Biochemist: What surface does this minibinder cover? Its target is a C2 domain-containing protein from flowering plants (Mesangiospermae).

Target: MSGLLEIMLVDAHGLPESDVVGKMDPYVLIQYKTHKLKSYVAKGQGSNPVWNDKFTLWVDYPEPNGHYDVRFRIFDRDTLSADDLIGETTICVKDIVELGVEKGKAMVEPRKYSVFESKNGELTADRAGDLHVGLTFTTKQ

Starting binder: QEEFTEEEDEEYLNQIYKDYNDEVFNDPDYDEPTARRRRAAFLRRLEEFMERREERQRRRRLLQ

Predicted complex (target, then binder):
Amino acid sequence: MSGLLEIMLVDAHGLPESDVVGKMDPYVLIQYKTHKLKSYVAKGQGSNPVWNDKFTLWVDYPEPNGHYDVRFRIFDRDTLSADDLIGETTICVKDIVELGVEKGKAMVEPRKYSVFESKNGELTADRAGDLHVGLTFTTKQ
Amino acid sequence: QEEFTEEEDEEYLNQIYKDYNDEVFNDPDYDEPTARRRRAAFLRRLEEFMERREERQRRRRLLQ
Repeated sequence: MSGLLEIMLVDAHGLPESDVVGKMDPYVLIQYKTHKLKSYVAKGQGSNPVWNDKFTLWVDYPEPNGHYDVRFRIFDRDTLSADDLIGETTICVKDIVELGVEKGKAMVEPRKYSVFESKNGELTADRAGDLHVGLTFTTKQ
Repeated sequence: QEEFTEEEDEEYLNQIYKDYNDEVFNDPDYDEPTARRRRAAFLRRLEEFMERREERQRRRRLLQ
């Protein structure tokens, strides 16, 4: 059985500032398993970018390997050779997927998720602001 | 009949994402109007794939 997970990426707040002169140009990389989606670059919006943008992911239920984590990584575009990772958060979507399978559709209103710094592929306890995300899961079974 | 296997479906889904990513990650500016257009095209393609897969599964059940 399969469905579509709609992600409403509203904004971020309180992102740590870059050492580079000028305001940050934040964007969000959304990853589920090997599948990636990217927001547009919020040029010059600094620590409080606004996207008001929607993304869609294909989700199987049950997922054969138990993968229900959607990873959000926030980058600053201003670097010359590579974008700087500002922070990340991971949202487990298993509950909304299960409810959507039961009811045909389920929605979590946009809420804030704490963003944390990532060092060497591991999250730290150091906060890097908040990401404002809504979720909707719809199945066509 | 020459329908997709589950492995072929997964490969086609991965290709939908790959095509999107090639356009998005190769665009140095990636502004809001462009992003909205590319995601709309991605969403339409994803919905078409879902519809075809569901229709294939319905036909298989009816033929049993």

Structural biologist: Mostly β-strands, where the target's L4, L37 and W58 lie among polar residues such as H35, K36 and K38. The binder lays two helices and their connecting loop over these strands and neighboring loops. Every structure and effect on binding here comes from computational prediction, not measurement.

Biochemist: Call the best design so far the template. What does the binder mutation R53→Y do?

Structural biologist: R53, in helix 2, hydrogen-bonds to target S2, rests against W58 and forms a salt bridge with D60. Predicted binding is much stronger with tyrosine, and this variant becomes the template. Y53 lies against S2 and W58. A ring beside the tryptophan seems to be worth more than the lost polar interactions.

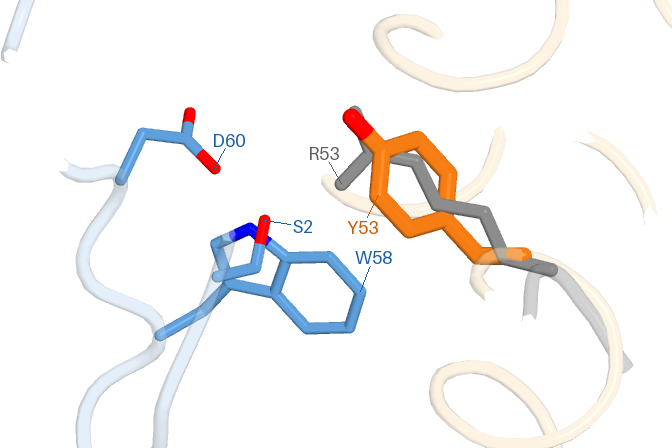
R53→Y beside target S2, W58 and D60, with the old side chain gray, the new one orange and target residues blue. Dashes in these pictures mark polar contacts in a single prediction; only those that persist from model to model count as bonds in the text.

Biochemist: What about L13→Y, N21→D and M50→S together?

Structural biologist: In helix 1, L13 touches target H35 and W58, while N21 contacts K36 and hydrogen-bonds to its backbone. M50, in helix 2, covers target S2, G3, L4 and W58. The combination is expected to reduce affinity, so it is dropped. Y13 adds a hydrogen bond to H35, but D21 only grazes K36, and S50 reaches just W58 and K140. Binder N14 and Y17 also lose hydrogen bonds. Less nonpolar cover over L4 may contribute, though no mutation can be singled out.

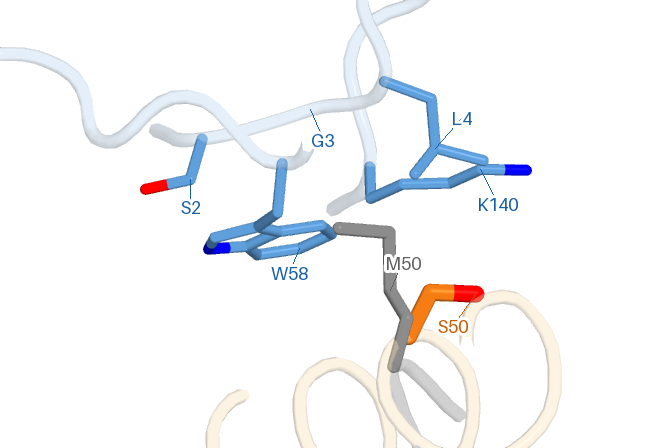
M50→S with target S2, G3, L4, W58 and K140.

Biochemist: And D27→Y?

Structural biologist: D27, in the connecting loop, only brushes target K38. Predicted binding is much weaker, so aspartate stays. Y27 finds no lasting partner, binder P28 loses its backbone hydrogen bond to target R77, and binder F25 leaves target L29. The effect may be indirect, through the shape of the loop.

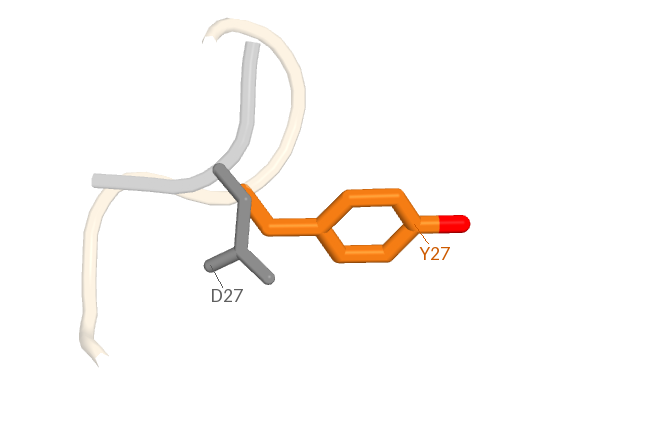
D27→Y, with the old binder overlaid on the new pose and no target residue near enough to draw.

Biochemist: How does E32→F fare?

Structural biologist: E32, early in helix 2, leans on target Y40. This mutation is expected to reduce affinity sharply and is not kept. F32 still meets Y40, while binder N21 loses its packing against target K36. These contacts do not explain so large an effect.

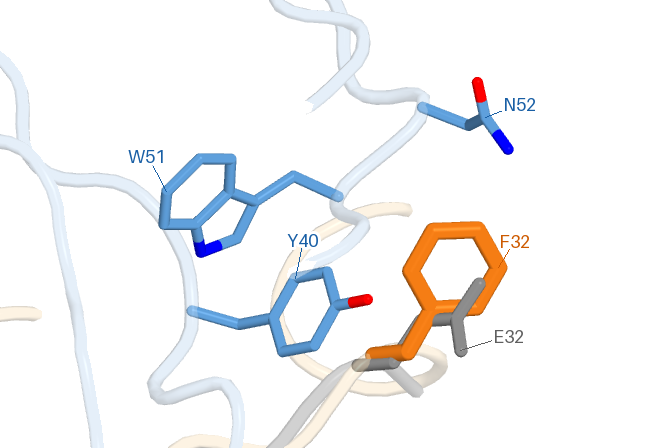
E32→F with target Y40, W51 and N52.

Biochemist: What happens with N21→F?

Structural biologist: N21 sits against target K36 and hydrogen-bonds to its backbone. Phenylalanine is expected to enhance affinity and joins Y53 in the template. F21 contacts target L29, K36 and L37, and binder Y17 and Y20 gain hydrogen bonds to the target backbone, although binder F25 loses L29 and K38. Broader packing along the strands probably outweighs the losses.

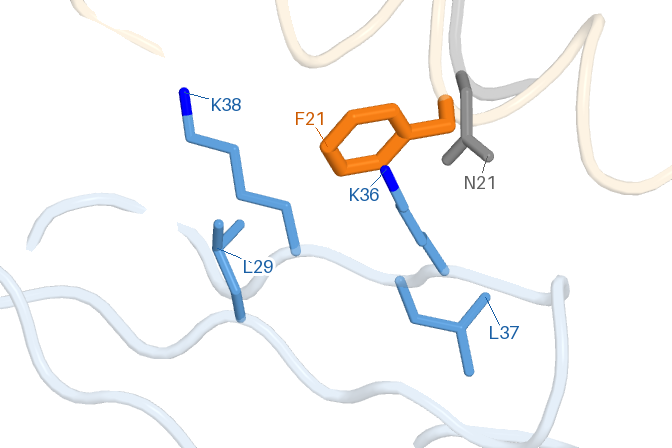
N21→F with target L29, K36, L37 and K38.

Biochemist: And N14→Y?

Structural biologist: N14, in helix 1, hydrogen-bonds to target H35. Predicted binding is weaker, and the template stands. Y14 gives up that bond and touches target T34 instead, suggesting that a small polar side chain fits beside H35 better than a bulky ring.

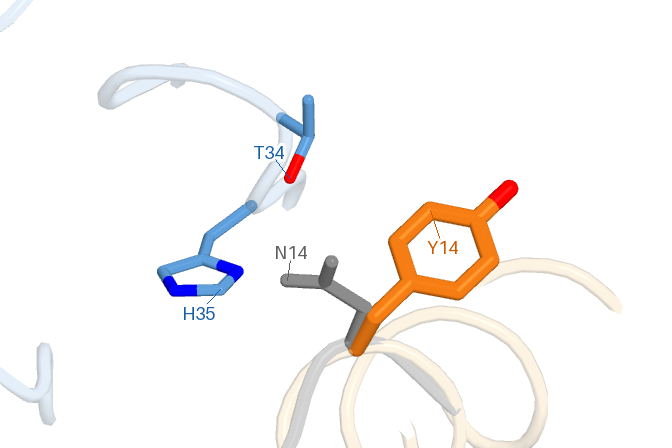
N14→Y with target T34 and H35.

Biochemist: What comes of combining F21→E, M50→V and Q57→E?

Structural biologist: F21 contacts target L29, K36 and L37, and M50 spans target S2, G3, L4, W58 and K140. Q57, late in helix 2, has no stable partner. Predicted binding is stronger, so all three enter the template. V50 retains L4, W58 and K140, while E21 and E57 merely skim target K36 and Q141, respectively. Binder F25 picks up L29, K36 and L37, apparently replacing the lost ring. Added negative charge might also suit the nearby target lysines, but the individual contributions cannot be separated.

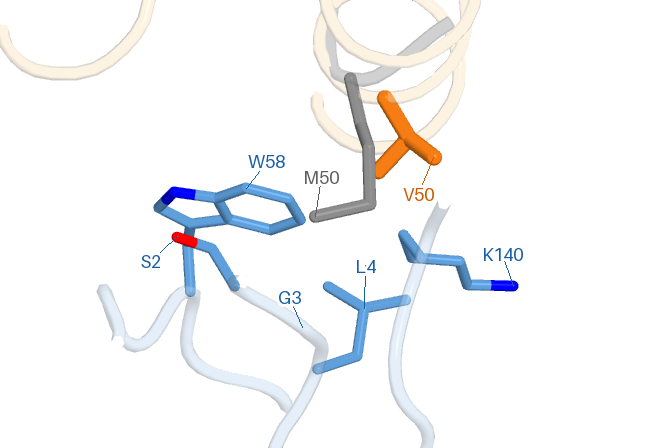
M50→V with target S2, G3, L4, W58 and K140.

Biochemist: What does Y12→F do?

Structural biologist: Y12, in helix 1, makes no sustained contact with the target. Predicted binding is about the same, so tyrosine stays. F12 makes none either, so the hydroxyl probably matters little to the interface.

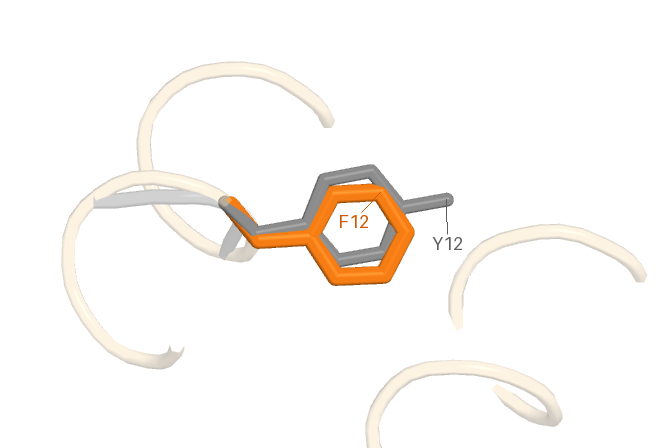
Y12→F, with no target residue close enough to show.

Biochemist: And the binder's R38→H?

Structural biologist: R38 belongs to helix 2 but does not engage the target. Expected affinity hardly moves, and the template is unchanged. Histidine also goes unpartnered, which likely explains the tolerance.

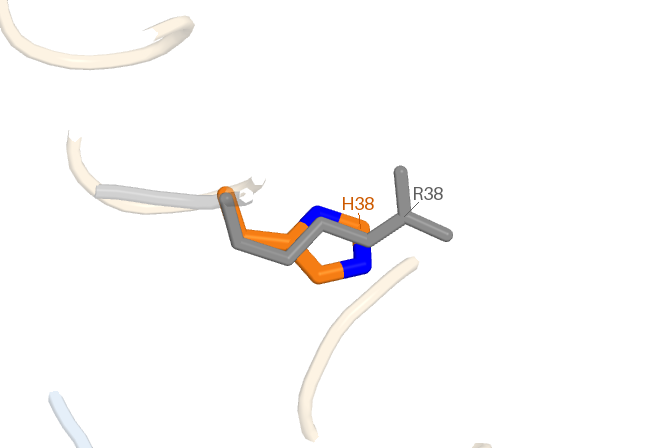
R38→H, with no target residue in drawing range.

Biochemist: How about E3→N?

Structural biologist: E3, in the binder's N-terminal loop, has no persistent target contact. The variant is predicted to bind about as well and is set aside. N3 stays free too, so this charge appears dispensable.

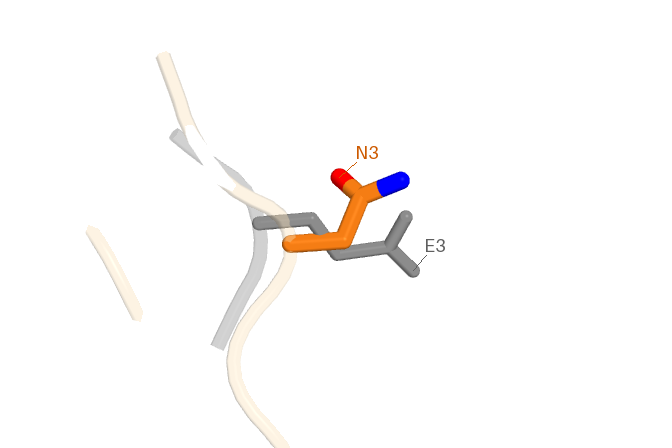
E3→N, with no target residue near enough to include.

Biochemist: And its neighbor, F4→Y?

Structural biologist: F4, in the same loop, also lacks a regular partner on the target. Predicted binding is essentially unchanged, and F4 remains. The added hydroxyl seems to find nothing to hold across the interface.

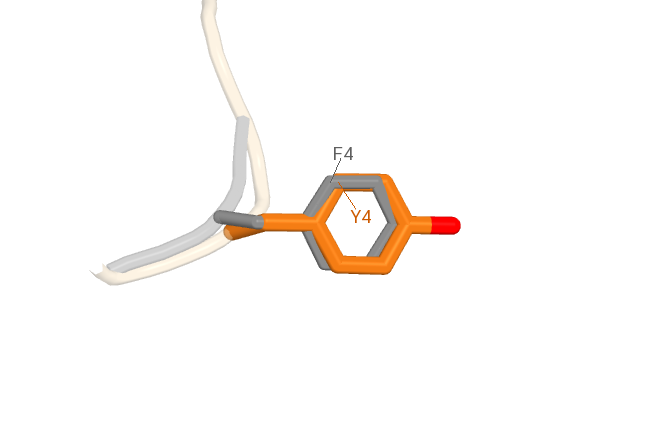
F4→Y, with the target too distant to draw.

Biochemist: What about F25→D, E32→A and A41→R?

Structural biologist: F25, at the end of helix 1, covers target L29, K36, L37 and K38. E32 touches target Y40, and A41, in helix 2, has no stable contact. Together the mutations are expected to reduce affinity, and none is kept. D25 forms a salt bridge with K38 but loses the ring's packing, A32 still touches Y40, and R41 stays unengaged. Uncovering L29 and L37 is a plausible cause, although the other mutations may contribute.

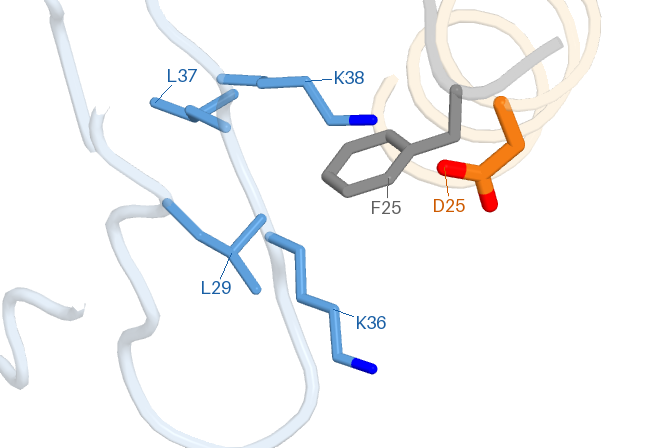
F25→D with target L29, K36, L37 and K38.

Biochemist: And E21→D, D27→Q and R39→Y together?

Structural biologist: E21 and D27 lightly touch target K36 and K38, respectively. R39, in helix 2, forms a salt bridge with target D53 and lies along K54. Predicted binding is weaker, so the template holds. D21 settles against K36, Q27 grazes K38 and R77, and Y39 meets target F55 and hydrogen-bonds to T56. However, the salt bridge disappears, and binder F25 loses L29, K36 and L37. Either loss could outweigh the gains.

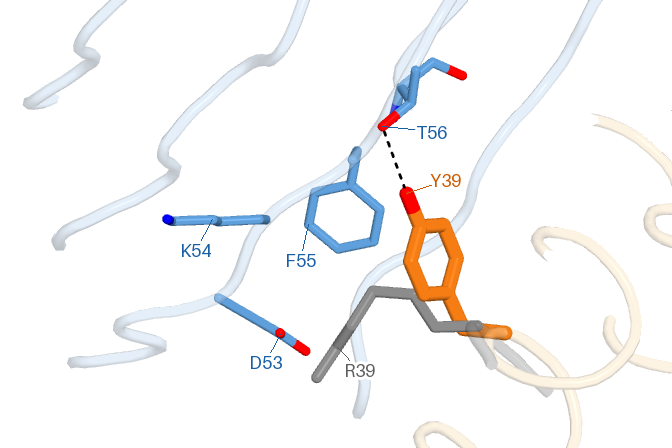
R39→Y with target D53, K54, F55 and T56.

Biochemist: How do E3→N, Y30→D and R38→H fare?

Structural biologist: Of these, only Y30, in the connecting loop, engages the target, lying across K38, S39 and Y40 and pairing backbone to backbone with V41. Predicted affinity is similar, and the variant is not adopted. D30 keeps that backbone hydrogen bond, contacts V41 and forms salt bridges with K38 and R77. Charge pairing may compensate for the missing ring.

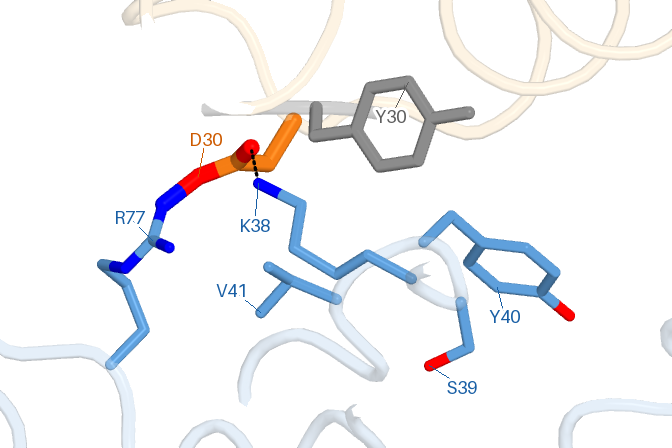
Y30→D with target K38, S39, Y40, V41 and R77.

Biochemist: What does E47→M change?

Structural biologist: E47, in helix 2, has no consistent target contact. Predicted binding stays about level, so glutamate remains. M47 reaches target L4, perhaps adding little because binder L46 and V50 already cover it.

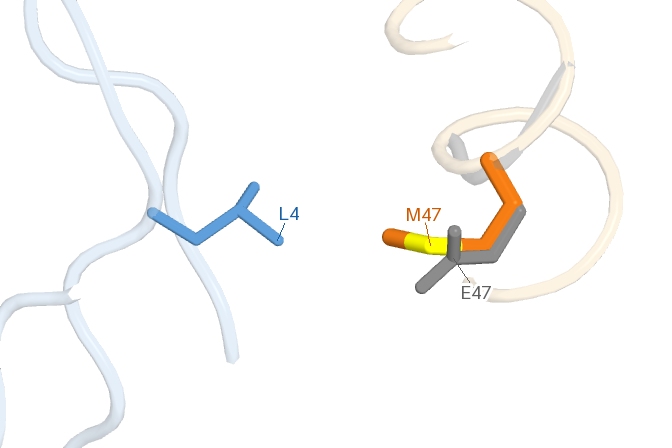
E47→M with target L4.

Biochemist: And N14→D?

Structural biologist: In this template, N14 only skims target H35. No appreciable change in affinity is expected, and asparagine stays. D14 hydrogen-bonds to H35, so either small polar residue seems to fit, with the bond itself adding little.

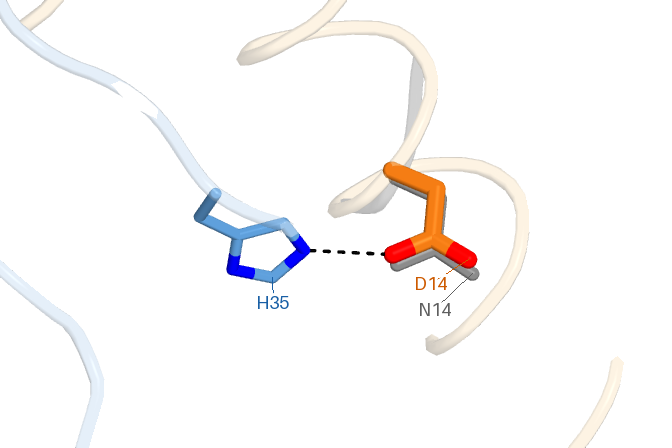
N14→D with target H35.

Biochemist: Which design comes out best overall?

Structural biologist: The one carrying N21→E, M50→V, R53→Y and Q57→E, whose predicted binding is much stronger than the starting binder's.

Its sequence: QEEFTEEEDEEYLNQIYKDYEDEVFNDPDYDEPTARRRRAAFLRRLEEFVERYEERERRRRLLQ

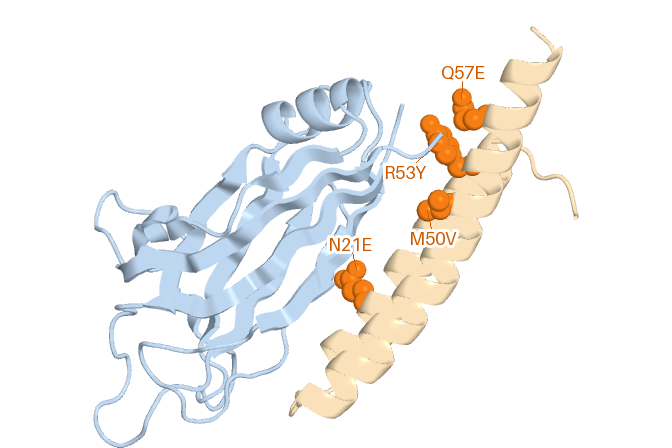
The final complex, with the target pale blue, the binder pale orange and side chains that differ from the start as orange spheres.

Biochemist: So what does this target want from a binder?

Structural biologist: The predictions favor nonpolar cover over two patches. Around target W58 and L4, that comes from binder L13, L46, F49, valine or methionine at 50, and especially tyrosine at 53. Around target L29 and L37, they favor a phenylalanine reaching in from 21 or 25, supported by binder Y17, Y20 and F42. At the edges, binder R39 pairs with target D53, and position 30 holds the backbone of target V41 as either tyrosine or aspartate.

They disfavor tyrosine at 14 or 27 and phenylalanine at 32, where the original polar residues do better. Serine at 50, aspartate at 25 and tyrosine at 39 also warrant caution, though they appear only in combinations. The substitutions at 3, 4, 12, 38 and 47 make little difference to predicted binding.